Client: The target is a nucleotidyltransferase domain-containing protein from Rhodococcus, possibly just one domain of it. What is the site like?

Consultant: It spans helices, a strand and loops, mixing hydrophobic and charged side chains. Every structure and binding outcome here is computed rather than measured.

Client: The target sequence is: MPEYIPEREALQKGVSRVAADAAQMRRIRADAKAKRARARVRDPERNRRLRELLIARSEDIAEVTVRYGATDISLFGSLARGDADQDSDIDLLVNLPGSYFDQALAMVELANELTELLGVRVDVSTRYLLAYRSDGGALRRRIECDEIPLTCLDF

The starting binder, an 80-residue minibinder and our first incumbent, is: SNEEFELLFLKLLFRKVHERFPGHPFRDPSRFDEIFEAMGDEEERKELFNEIMSGFDDLEEFKMTFRETVKELEEEMEEE

In the binder's first helix, Glu6 hydrogen-bonds to target Tyr100 and rests against it and Phe101. Does Glu6Asp weaken binding?

Consultant: Yes, greatly, by prediction. The candidate has no reliable placement on the target. Aspartate keeps the charge but probably lacks the reach.

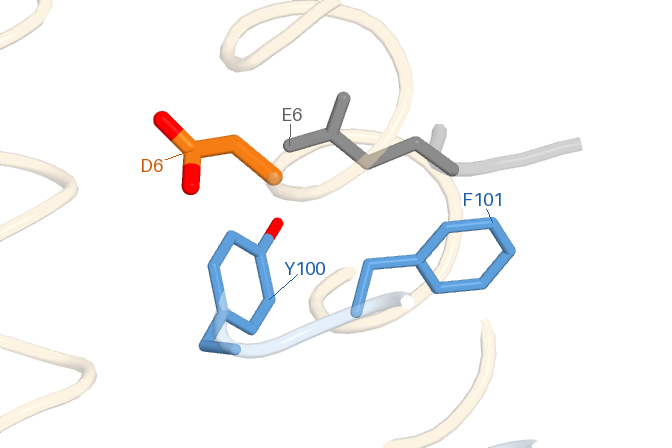
Glu6Asp overlaid near target Tyr100 and Phe101, with the old side chain gray, the new orange and target residues blue. Dashes in these pictures mark polar contacts in a single prediction; a bond that most other predictions lack is treated as absent in the text.

Client: Next door, Phe5 touches target Phe101. What consequence does Phe5Trp have?

Consultant: Predicted binding becomes weaker. The docking is uncertain, but the larger ring may be hard to accommodate.

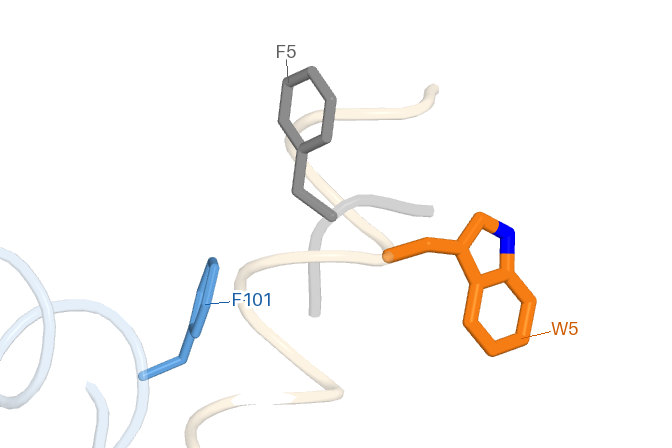
Phe5Trp overlaid near target Phe101.

Client: Binder Phe9 also meets target Phe101. Does Phe9His make a weaker binder?

Consultant: Yes, far weaker in the prediction, with no dependable pose. A polar ring presumably suits this hydrophobic contact poorly.

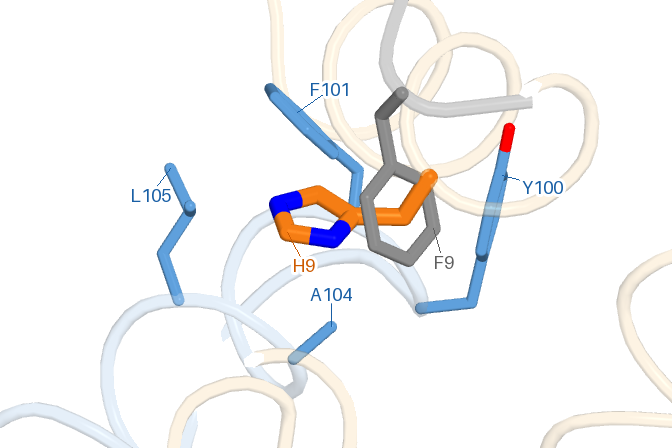
Phe9His overlaid near target Phe101 and Ala104.

Client: In the binder's fourth helix, Arg67 forms a salt bridge with target Asp123, near the like-charged Arg121. Characterise the effect of Arg67Lys.

Consultant: Very unfavourable: computed binding suffers and the placement becomes unclear. Charge alone seems insufficient; arginine's reach and forked hydrogen-bonding tip may matter.

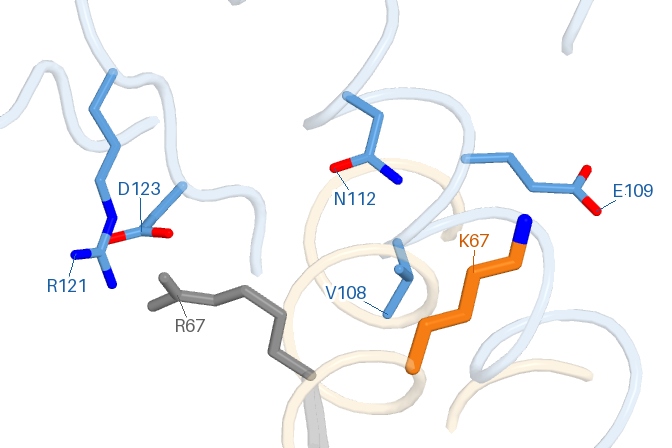
Arg67Lys overlaid near target Arg121 and Asp123.

Client: Does Arg67Glu, at that same salt bridge, do anything to binding?

Consultant: Yes, it is predicted to weaken it sharply, leaving no settled pose. Any attraction to target Arg121 probably cannot offset facing Asp123 with another acid.

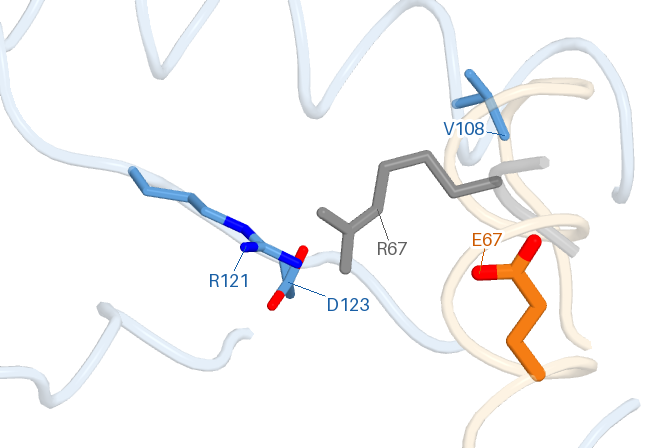
Arg67Glu overlaid near target Arg121 and Asp123.

Client: Phe49, in the binder's third helix, lies against target Tyr100 and Leu129. Is Phe49Ile stronger or weaker?

Consultant: Much weaker, as modelled, and not reliably docked. Short, branched isoleucine may fail to span those residues.

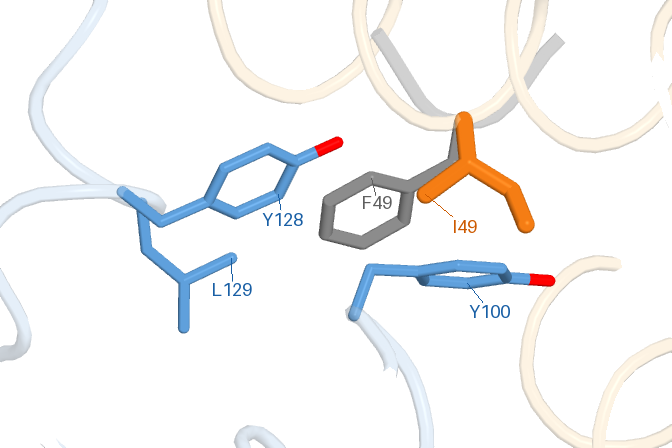
Phe49Ile overlaid near target Tyr100 and Leu129.

Client: Back at the binder's Phe9, against target Phe101, does Phe9Tyr weaken binding?

Consultant: Yes, a large loss is predicted, with the pose unresolved. As with histidine, a polar group seems unwelcome here.

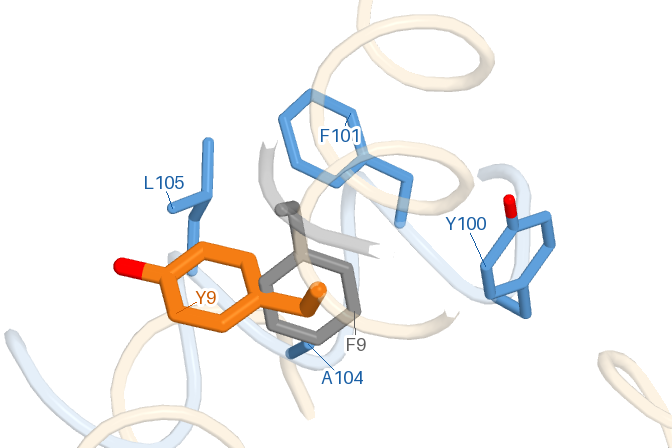
Phe9Tyr overlaid near target Phe101 and Leu105.

Client: Binder Leu10 contacts target Tyr100. What follows from Leu10Pro?

Consultant: Expected binding becomes far weaker, and no convincing complex emerges. Proline lacks a backbone amide hydrogen and probably disrupts the first helix.

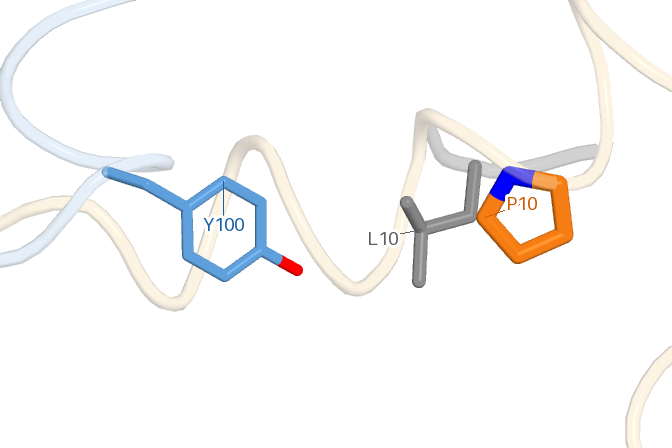
Leu10Pro overlaid near target Tyr100.

Client: Leu73, in the fourth helix, leans on target Phe101. Does Leu73Gln make a weaker binder?

Consultant: Yes, much weaker by computation, with uncertain docking. An amide is likely a poor substitute for leucine against that ring.

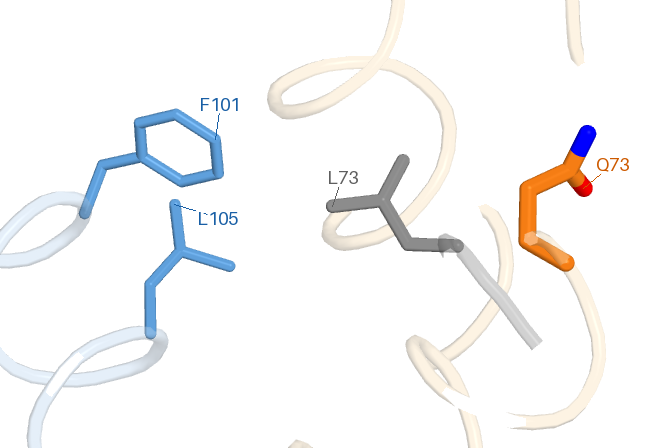
Leu73Gln overlaid near target Phe101 and Leu105.

Client: Phe56, in a binder loop, has no consistent target contact. Characterise Phe56Gln.

Consultant: Strongly unfavourable: predicted binding suffers and no clear pose remains. Interface contacts don't explain this; the ring may support the binder's own fold.

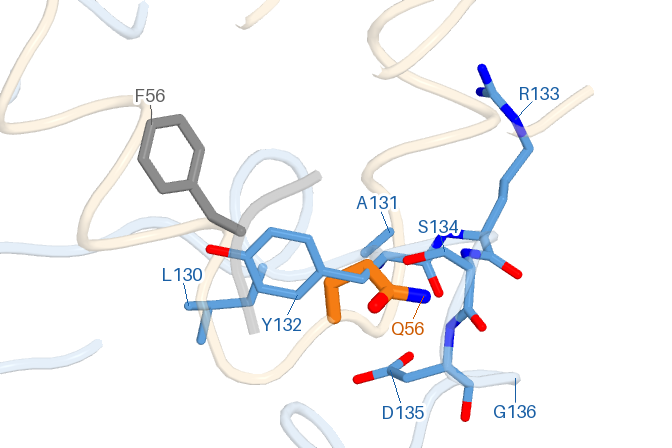
Phe56Gln overlaid near target Tyr132, Arg133 and Ser134.

Client: Returning to binder Phe5, which touches target Phe101, does Phe5Glu do anything?

Consultant: Yes, it strengthens predicted binding, so this candidate becomes the incumbent. Glu5 still touches Phe101, and binder Asn2, Ala38 and Glu51 gain contacts with target Phe101, Ile5 and Val15, respectively. Given the tryptophan result, less bulk may let the binder seat better.

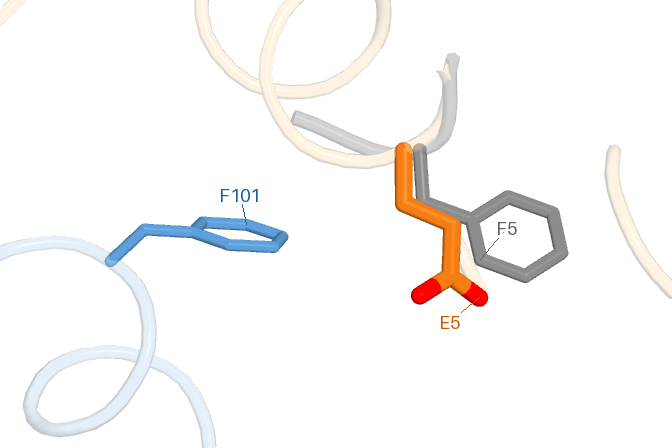
Phe5Glu beside target Phe101, with the old binder laid onto the new pose.

Client: In this incumbent, loop residue Asp57 forms salt bridges with target Arg26 and Arg133, close to Asp135. Is Asp57Glu stronger or weaker?

Consultant: Neither; they are predicted to be about equal, so Asp57 stays. Glu57 only grazes those arginines, while binder Glu61 gains contact with Arg26, perhaps compensating.

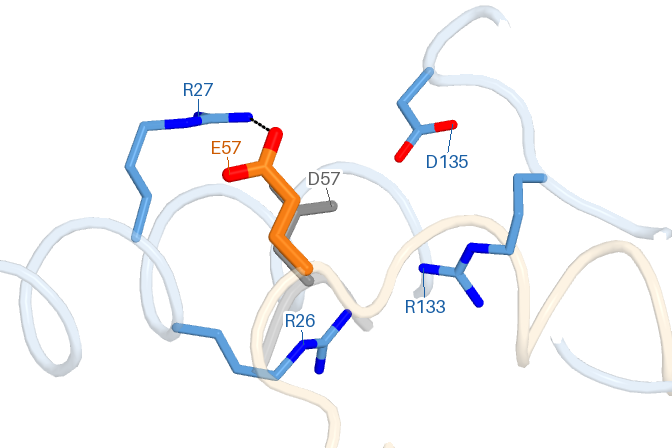
Asp57Glu near target Arg26 and Arg133.

Client: Lys63, in the fourth helix, now just brushes the target strand at Asp123, Val124 and Ser125. Does Lys63His weaken binding?

Consultant: No, it strengthens it in the prediction, and we keep it. His63 nestles against those residues and hydrogen-bonds to Ser125, suggesting that a compact polar ring fits the strand. The pose shifts: binder Asp58, Phe62 and Arg67 gain contacts with target Lys33, Met107 and Asn112, respectively, while binder Asn2, Phe14 and Phe21 lose contacts.

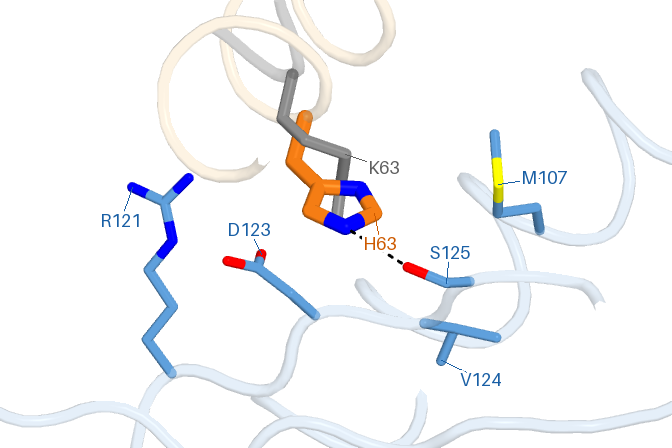
Lys63His near target Asp123, Val124 and Ser125.

Client: Binder Phe49 now touches target Tyr100, Leu129 and Tyr132. What consequence does Phe49Arg have?

Consultant: Modelled binding becomes weaker, so the incumbent stands. Arg49 retains only Tyr100. Binder Met53 picks up Tyr132, but Glu6 loses its hydrogen bond and contact with Tyr100. A charge probably sits badly in this largely hydrophobic patch.

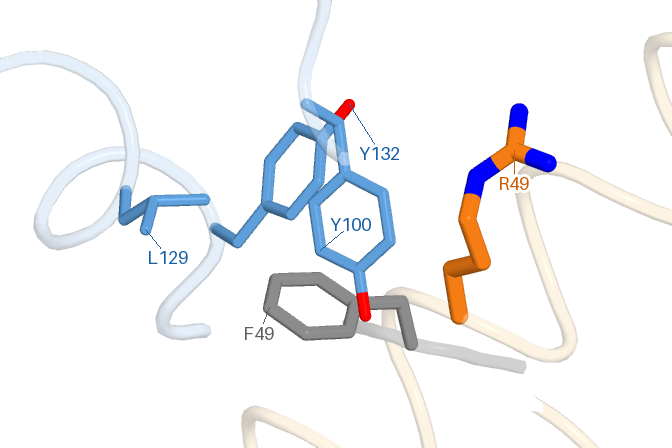
Phe49Arg near target Tyr100, Leu129 and Tyr132.

Client: Binder His63 lies along the target strand, bonded to Ser125. Does His63Met make a weaker binder?

Consultant: Yes, far weaker by prediction, and histidine stays. Met63 touches target Met107 and Asp123, giving up Val124 and Ser125. The pose moves, with binder Phe66 gaining target Val108 and binder Asp58 losing target Lys33. This supports the inference that histidine's shape and hydrogen bond matter.

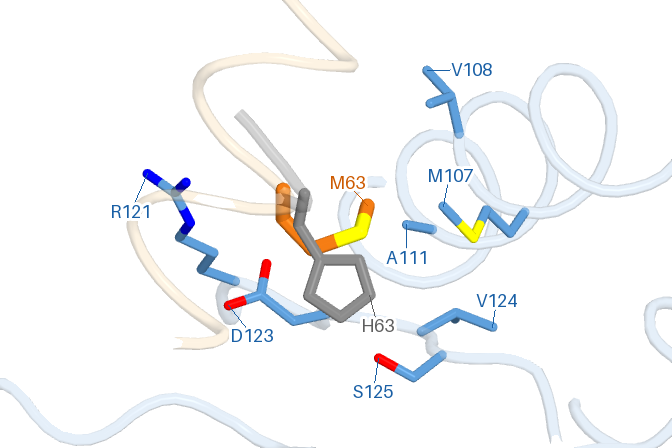
His63Met near target Met107, Asp123 and Ser125.

Client: Asn50, in the third helix, currently rests on target Tyr132. Characterise Asn50Lys.

Consultant: Favourable: computed binding improves, and the change is carried forward. Lys50 touches both Tyr132 and Arg133. As the added partner is also positive, the gain likely comes from the longer chain's surface contact rather than charge pairing.

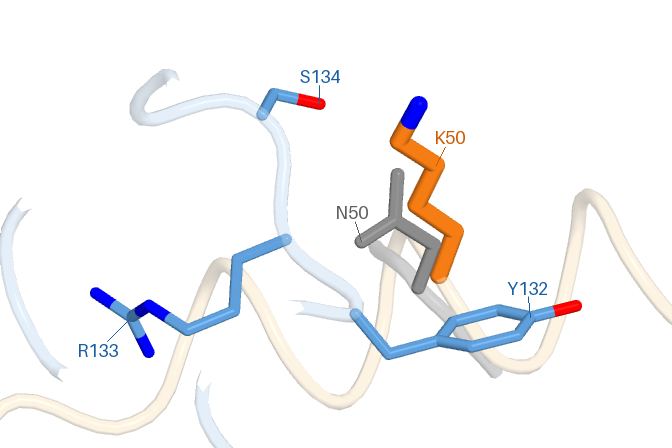
Asn50Lys near target Tyr132 and Arg133.

Client: With binder Phe49 still against target Tyr100, Leu129 and Tyr132, does Phe49Met do anything?

Consultant: Not really; it is predicted to be neutral, and Phe49 stays. Met49 keeps the tyrosines but loses Leu129. Binder Met53 and Lys46 gain contacts with Tyr132, the latter a backbone hydrogen bond, and binder Arg67 meets target Val108. A long, flexible hydrophobic chain seems able to replace the ring, although isoleucine was tried in an earlier background.

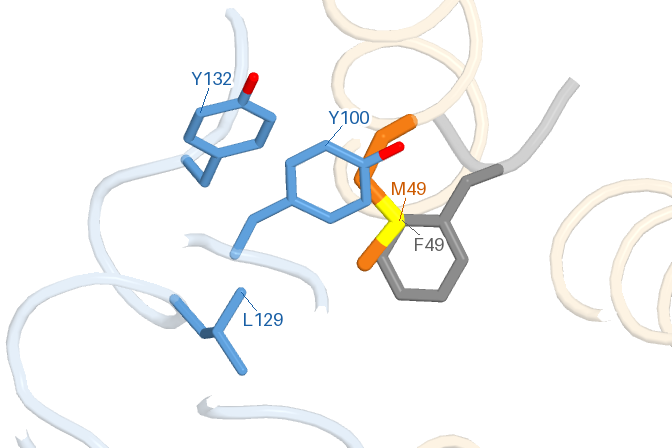
Phe49Met near target Tyr100, Leu129 and Tyr132.

Client: Which design is best overall?

Consultant: Phe5Glu + Asn50Lys + Lys63His, predicted to bind far better than the start, with a confidently modelled interface. Its sequence is: SNEEEELLFLKLLFRKVHERFPGHPFRDPSRFDEIFEAMGDEEERKELFKEIMSGFDDLEEFHMTFRETVKELEEEMEEE

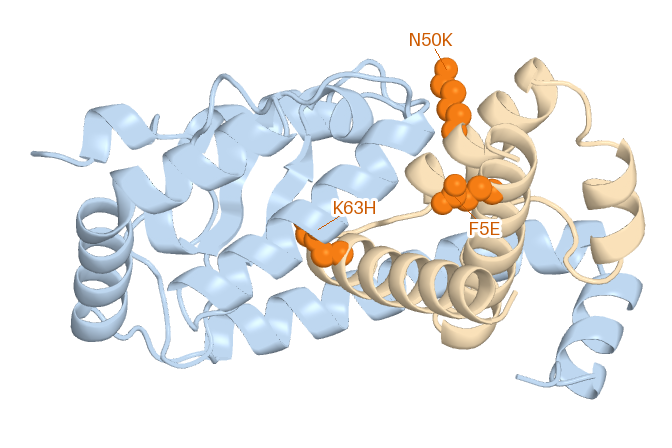
The final complex, with the target pale blue, the binder pale orange and changed side chains as orange spheres.

Client: What does this target want from a binder?

Consultant: Around target Tyr100 and Phe101, the predictions favour binder Phe9, Leu10 and Leu73 for hydrophobic contact, Glu6 for its reach, and glutamate over an aromatic ring at position 5. Binder position 49 suits phenylalanine or methionine, with Lys50 extending along target Tyr132 and Arg133. At the target strand, they favour binder His63 bonding to Ser125 and Arg67 pairing with Asp123. Binder position 57 accepts either acid.

They disfavour polar groups at binder positions 9 and 73, proline at 10, isoleucine or arginine at 49, methionine at 63, and glutamine in place of Phe56. Even conservative swaps, such as Glu6Asp and Arg67Lys, can carry a large predicted cost.